Designing a nanobody against a DUF6514 family protein

The target is a DUF6514 family protein from Oscillospiraceae, possibly one domain of it: MRKWLVGEARCRASQARYYLLEEGPEEDGPSYGVQIELEGEEAAVRDLSPSRERVEDLAEALVRGAVTPVSLRDIVDDWLLG

The starting nanobody, numbered sequentially along its chain, is: QVQLQESGGGLVQPGGSLRLSCAASGFTSRDLFMYWVRQAPEKGLEWVSTILRNSGKTYYKESVKGRFTVSRDNAKNTLYLQMNSLKPEDAAQYYCATGGGPYDGPEPLYRGQGTQVTVSS

Predicted structure:
């Protein structure tokens, strides 16, 4: 599994970090997810899509919204419905 | 640019009701969730309620569950907070917010100027 920093955002006088996750190789190619790290907390949602571009767009939205780890699962599930 | 404008505050008696509104503009694809926070005199911001953009899932601070209802009208890009059975401890400046950390020690990325709710005792 590989992970890239997409961006950072200020939260609770601290710095949240947002990552793209790549899992693979699989027979059908890699799969992408997202991860947030904040103040020793972390949350990740893996295997969202084989499309790097779509999952990067989600990660950038998480950065812009300064989304926190506790909210990640609900936000991602909500984003996928749209 | 993000703009949020709250309205609907006022003076009510304990047990009364108010409905707050928040007109939002300047962002669409970035509006992952919206929420209400409040601030009483000489206190920090306190999270009240959150609503998610697509599912409409709602979350409430325990002390307001059953009394407050958050909703949104996506066509009007407007957030609402229906407040029933108001108590003196609900008196505060109420802010509509998005982004950041809504829960413990909320730090909104964006918020409006707020609207005052006063509960006479």

All structures and outcomes below are predictions from a structural model, plausible but untested by experiment.

The first candidate makes two edits in CDR3, Gly99Ser and Gly100Trp, and ranks far worse than the starting design, which remains the template for further edits. Originally, Gly99 only grazes target Gly65, while Gly100 forms a backbone-to-backbone hydrogen bond with it. With the edits, the binder cannot be placed reliably. Such a close approach of two backbones probably leaves little room for side chains.

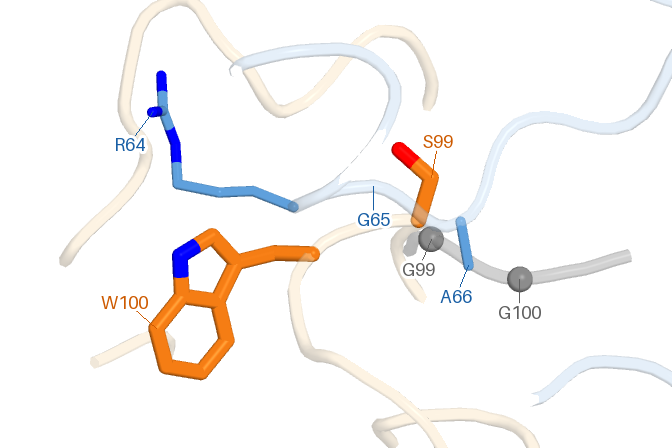
Gly99Ser and Gly100Trp laid onto the template's pose near target Arg64, Gly65 and Ala66, with old side chains gray, new ones orange and target residues blue. Here and below, any dashes link polar atoms that lie close in one sampled model; the description keeps to bonds found in a majority of the models.

Pairing Leu32Ile in CDR1 with Gly100Gln gives a candidate expected to be a much weaker binder. In the template, Leu32 rests on a hydrophobic patch formed by target Ala61, Leu62 and Ile75. The candidate has no dependable pose, and disturbing either this patch or the Gly100 hydrogen bond could be responsible.

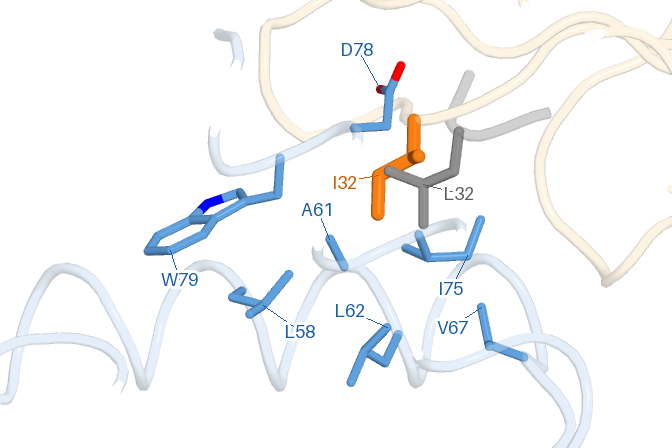
Leu32Ile among target Ala61, Leu62, Ile75 and their neighbours.

With Asn54Asp in CDR2 and Asp104Glu in CDR3, the design ranks worse. Asn54 hydrogen-bonds to target Asp78 and lies against Gly82, whereas Asp104 hardly reaches target Arg12. The new pose is uncertain, but a negative charge beside Asp78 is the natural suspect.

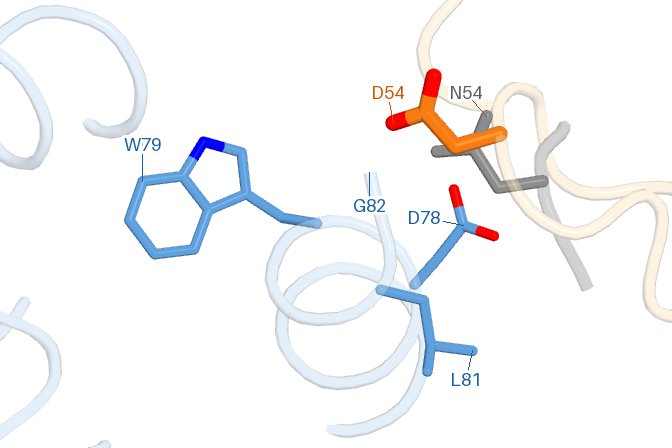
Asn54Asp beside target Asp78, Trp79, Leu81 and Gly82.

Asn54Asp alone is also predicted to bind more weakly, again without a settled pose. This edit is therefore enough to do harm. Aspartate keeps the shape of asparagine but replaces a hydrogen bond donor with a charge that probably repels target Asp78.

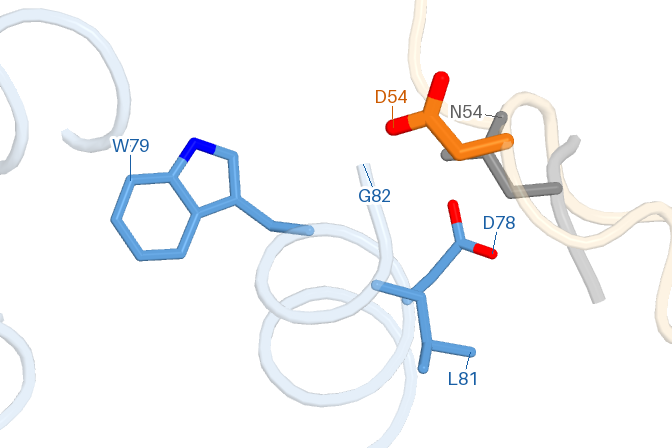
The single edit Asn54Asp near target Asp78 and Gly82.

The next candidate combines Asn54Val with Tyr110Trp in CDR3, and it ranks better. Val54 gives up a hydrogen bond to the backbone of target Asp78, but keeps the one made by its own backbone and fits against Asp78 and Leu81. Trp110 lies against target Arg64, where tyrosine had no stable contact, and a broad aromatic ring is a good partner for arginine. Elsewhere, binder Arg30 gains salt bridges to target Asp57 and Glu60. The credit cannot be divided between the edits, and both enter the template.

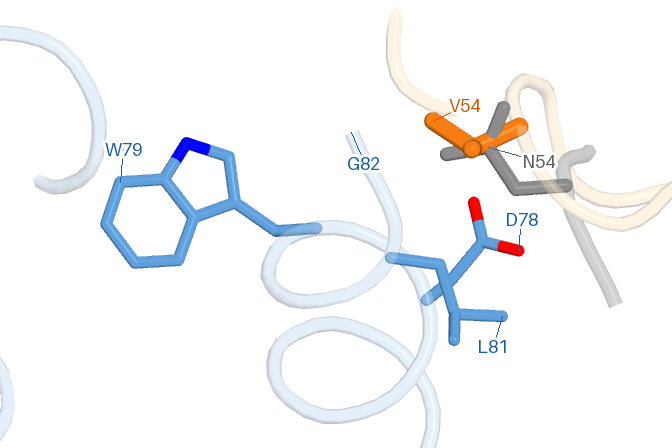
Asn54Val next to target Asp78 and Leu81.

Thr28Ser, in CDR1, ranks worse than this new template. Neither residue holds a contact with the target, yet binder Arg30 stops packing against target Glu60, and binder Tyr103 loses a hydrogen bond to target Asp74. The local contacts do not explain these changes.

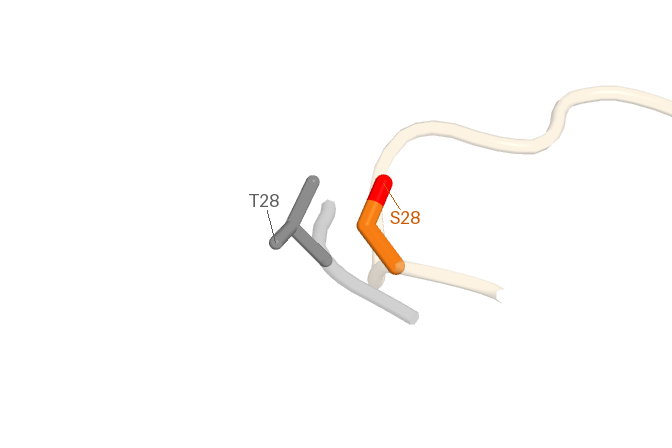
Thr28Ser, with no target residue near enough to be drawn.

Much weaker binding is predicted for Arg53Asn in CDR2 together with Tyr103His in CDR3. Position 53 only brushes target Asp78 before and after. Tyr103, however, leans on target Ser71 and hydrogen-bonds to Asp74, and the smaller histidine scarcely reaches either. Binder Arg30 also loses its salt bridge to target Glu60. These losses may explain the drop, though neither edit is isolated.

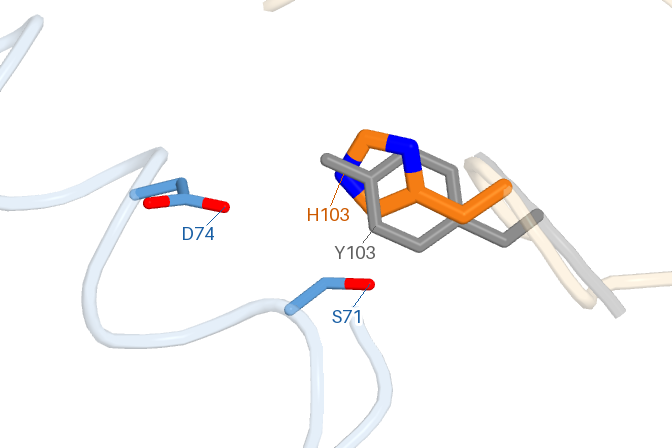
Tyr103His beside target Ser71 and Asp74.

On its own, Leu32Ile ranks far worse. Leucine's fit against target Ala61, Leu62 and Ile75 gives way to an uncertain pose. Isoleucine has the same size but branches closer to the backbone, which suggests that this position depends on shape as well as hydrophobicity.

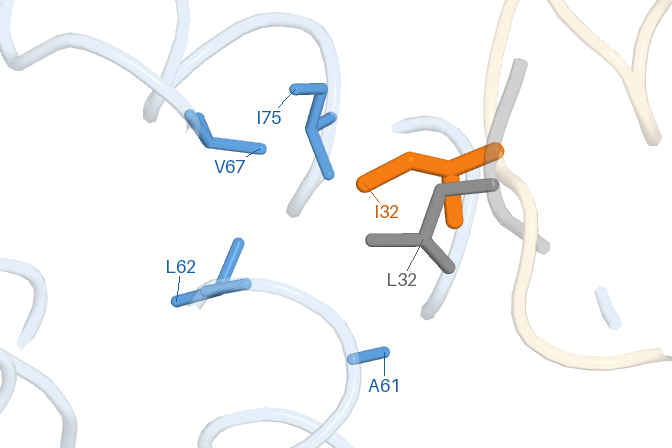
Leu32Ile facing target Ala61, Leu62, Val67 and Ile75.

A candidate carrying Tyr59His in CDR2 and Gly100Thr is predicted to bind far more weakly. The template has Tyr59 against target Asp74 and Gly100 bonded to target Gly65, while the candidate has no reliable placement. Tryptophan, glutamine and threonine at position 100 all accompany large losses, consistent with a need for glycine, although each comes with a second edit.

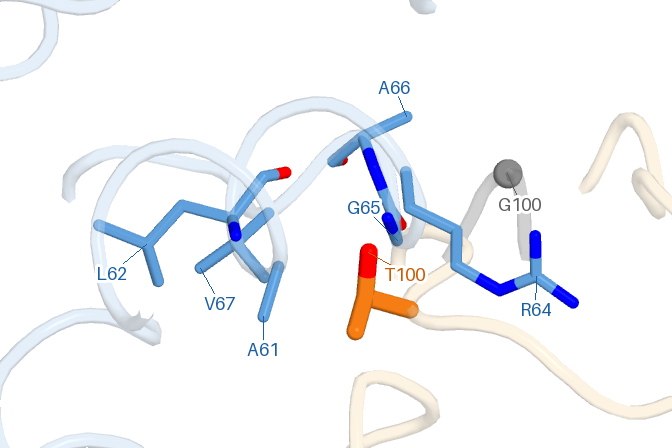
Gly100Thr laid onto the template's pose near target Arg64, Gly65 and Ala66.

Phe33Tyr in CDR1, combined with Tyr59Gly, ranks far worse. Phe33 touches target Gly65 and Ile75, but tyrosine retains only Ile75. Gly59 has no side chain to meet target Asp74, and binder Arg30 loses its hold on target Glu60 and Ala61. Either a hydroxyl on a nonpolar surface or the missing ring could be costly.

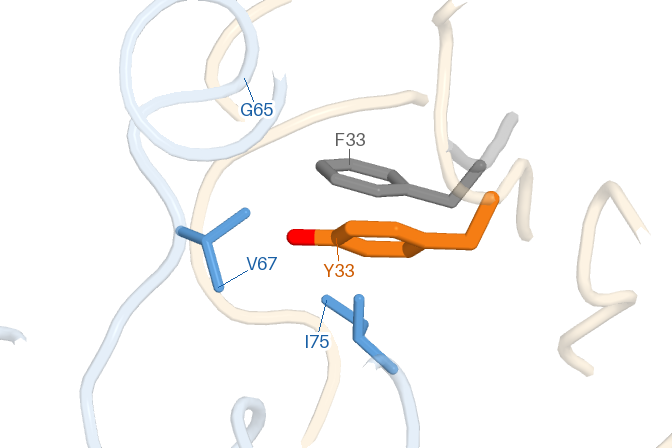
Phe33Tyr near target Gly65, Val67 and Ile75.

The CDR1 edit Arg30Tyr is expected to give a weaker binder. Arginine pairs with Asp57 and Glu60 on a target helix, whereas tyrosine settles against target Arg64. A neutral ring cannot replace those salt bridges, which is the likely reason. Binder Tyr103 also loses its hydrogen bond to target Asp74.

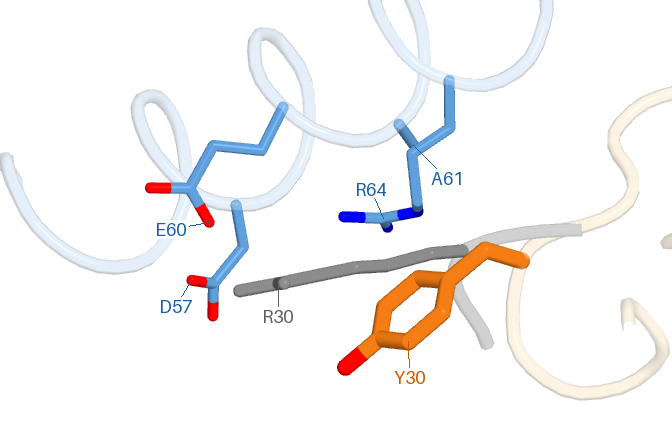
Arg30Tyr beside target Asp57, Glu60, Ala61 and Arg64.

Val54Arg ranks worse. Arginine keeps the backbone hydrogen bond to target Asp78 and adds a bond to the backbone of Trp79, but it leaves Leu81 and comes close to the target's own Arg54. Elsewhere, binder Glu107 gains a salt bridge to target Arg12, while binder Tyr103 loses target Ser71 and Asp74. Charge repulsion and the lost contacts plausibly outweigh the gains.

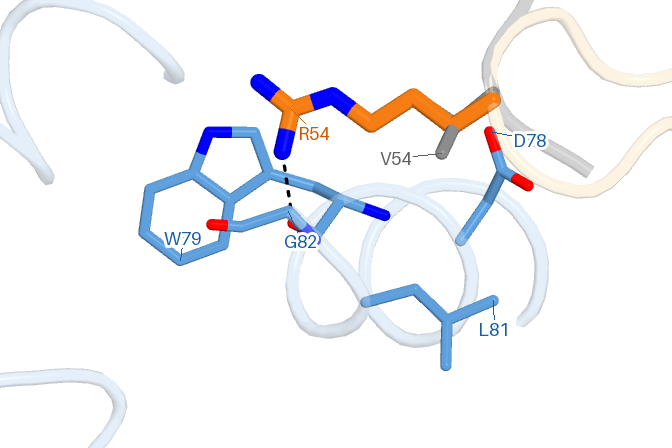
Val54Arg near target Asp78, Trp79, Leu81 and Gly82.

When Arg30Tyr is joined by Asp104Glu, predicted binding is far weaker than the template's. The longer Glu104 hydrogen-bonds to target Thr68 and touches Val70. Tyr30, however, has no steady partner in place of the salt bridges, and binder Tyr59 stops packing against target Asp74. New contacts at one site do not guarantee a better interface overall.

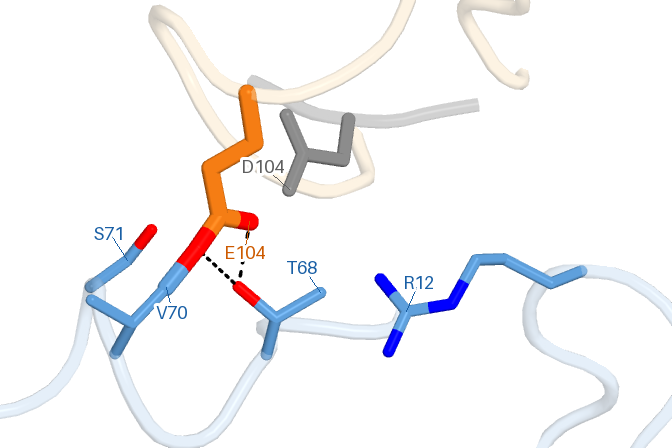
Asp104Glu among target Arg12, Thr68, Val70 and Ser71.

Asp31Glu in CDR1 with Val54Lys ranks worse. Asp31 forms a salt bridge with target Arg64 that glutamate fails to keep despite its equal charge, so length seems to matter. Lys54 retains the backbone bond to target Asp78 but trades Leu81 for Gly82. Binder Arg30 also loses its bridge to target Asp57. Either edit may contribute.

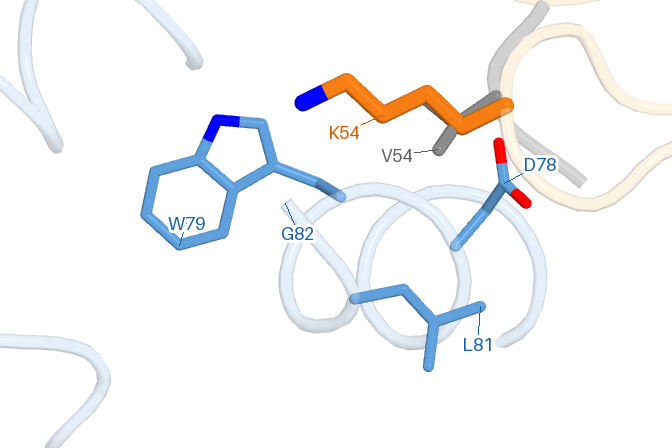
Val54Lys beside target Asp78, Leu81 and Gly82.

With two CDR3 edits, Tyr103Phe and Gly105Asp, the candidate is predicted to bind more tightly. The edited residues offer no clear explanation: Phe103 loses the hydrogen bond to target Asp74 and only skims Ser71, while Asp105 has no lasting contact where glycine grazed target Arg12. The benefit may come from adjustments elsewhere. Binder Lys57 gains a salt bridge to target Asp74, binder Val54 reaches target Gly82, and the Gly100 backbone bond moves from target Gly65 to Arg64. Both edits are carried forward.

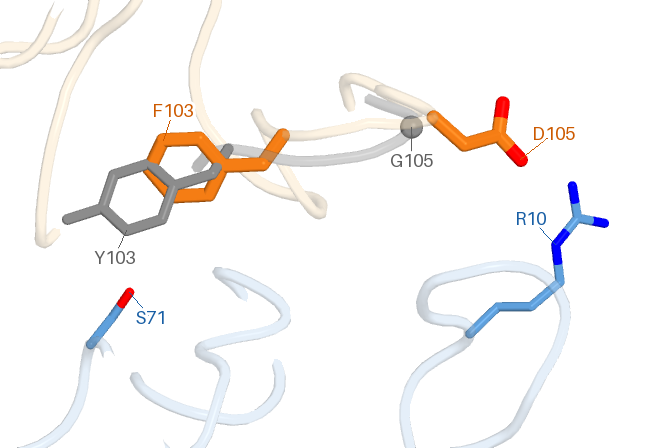
Tyr103Phe and Gly105Asp near target Arg10 and Ser71, with the earlier binder laid onto the candidate's pose.

Against this updated template, Asp31Ile ranks far worse. Isoleucine cannot form the salt bridge to target Arg64 and finds no other stable partner. The pose shifts, and although some contacts form elsewhere, binder Arg30 loses its bridges to target Asp57 and Glu60. Asp31 and Arg30 thus appear to work together in aligning CDR1 with the charges on this helix.

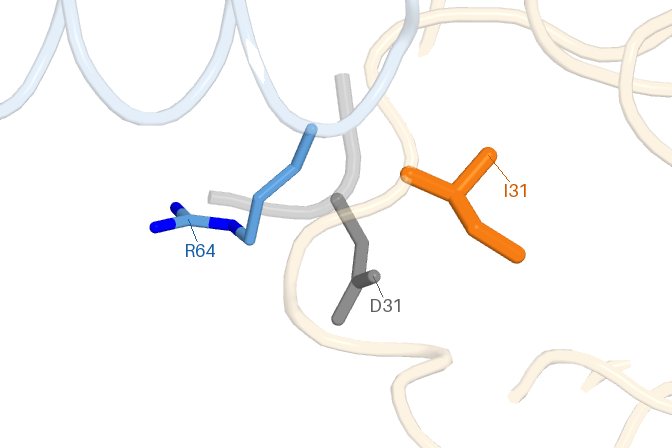
Asp31Ile beside target Arg64.

Glu107Phe in CDR3 yields a candidate expected to be a stronger binder. Glutamate's salt bridge to target Arg10 is exchanged for a ring nestled against target Cys11, Arg12, Ala66 and Thr68. Covering this broader surface is probably worth more than the charge pair. Binder Phe33 gains target Val67, binder Phe103 meets target Asp74, and the Gly100 bond returns to target Gly65. Binder Lys57 loses its salt bridge, and Leu32 its contact with target Leu62. The edit joins the template.

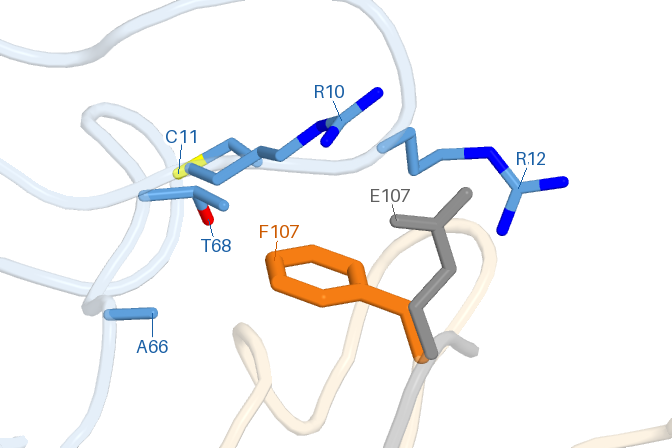
Glu107Phe among target Arg10, Cys11, Arg12, Ala66 and Thr68, with the earlier binder laid onto the candidate's pose.

Arg30Phe with Tyr59Asn ranks far worse. Phe30 forfeits both salt bridges and only brushes target Ala61 and Arg64, while the shorter Asn59 loses tyrosine's hydrogen bond and packing with target Asp74. Binder Asp31 and Trp110 also let go of target Arg64. Losses at several sites at once probably account for the size of the drop.

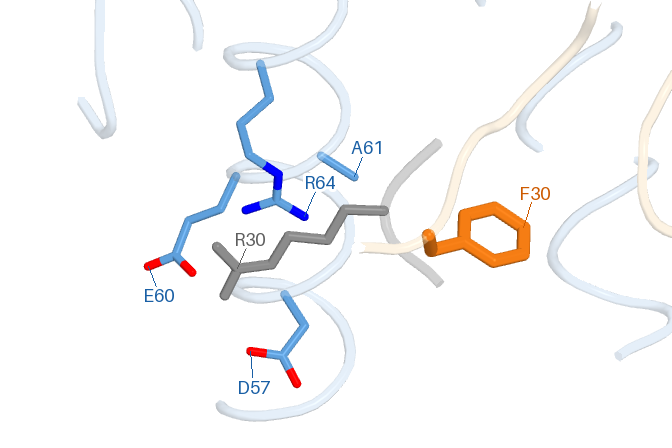
Arg30Phe near target Asp57, Glu60, Ala61 and Arg64.

The best design carries Asn54Val, Tyr103Phe, Gly105Asp, Glu107Phe and Tyr110Trp. It ranks far better than the start, and its interface is modelled with confidence. Its sequence is: QVQLQESGGGLVQPGGSLRLSCAASGFTSRDLFMYWVRQAPEKGLEWVSTILRVSGKTYYKESVKGRFTVSRDNAKNTLYLQMNSLKPEDAAQYYCATGGGPFDDPFPLWRGQGTQVTVSS

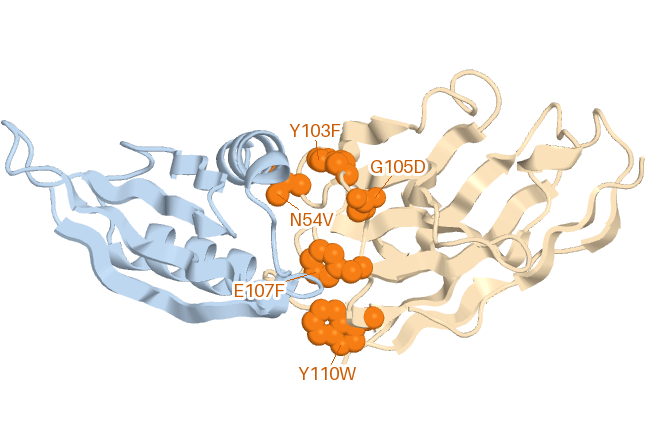
The final complex, with the target pale blue, the binder pale orange and side chains that differ from the start as orange spheres.

For this target, the predictions favor matched charges around a closely fitted hydrophobic patch. In CDR1, that means Arg30 facing target Asp57 and Glu60, Asp31 facing target Arg64, and Leu32 and Phe33 covering target Ala61, Val67 and Ile75. In CDR2, the backbone of residues 53 to 55 holds target Asp78, a compact neutral valine suits position 54, and Tyr59 reaches target Asp74. In CDR3, Gly100 and Gly101 bond to the backbone of target Gly65 and Ala66, while aromatic rings supply packing: Phe103 on target Ser71 and Asp74, Phe107 around target Cys11 and Arg12, and Trp110 on target Arg64. Among the retained edits, only Glu107Phe is shown to help by itself.

The predictions argue against a charge of either sign at binder position 54, isoleucine at 32, and any edit that breaks the salt bridges at 30 and 31. On the less direct evidence of paired edits, they also favor keeping position 100 free of a side chain and leaving the tyrosine at 59 in place.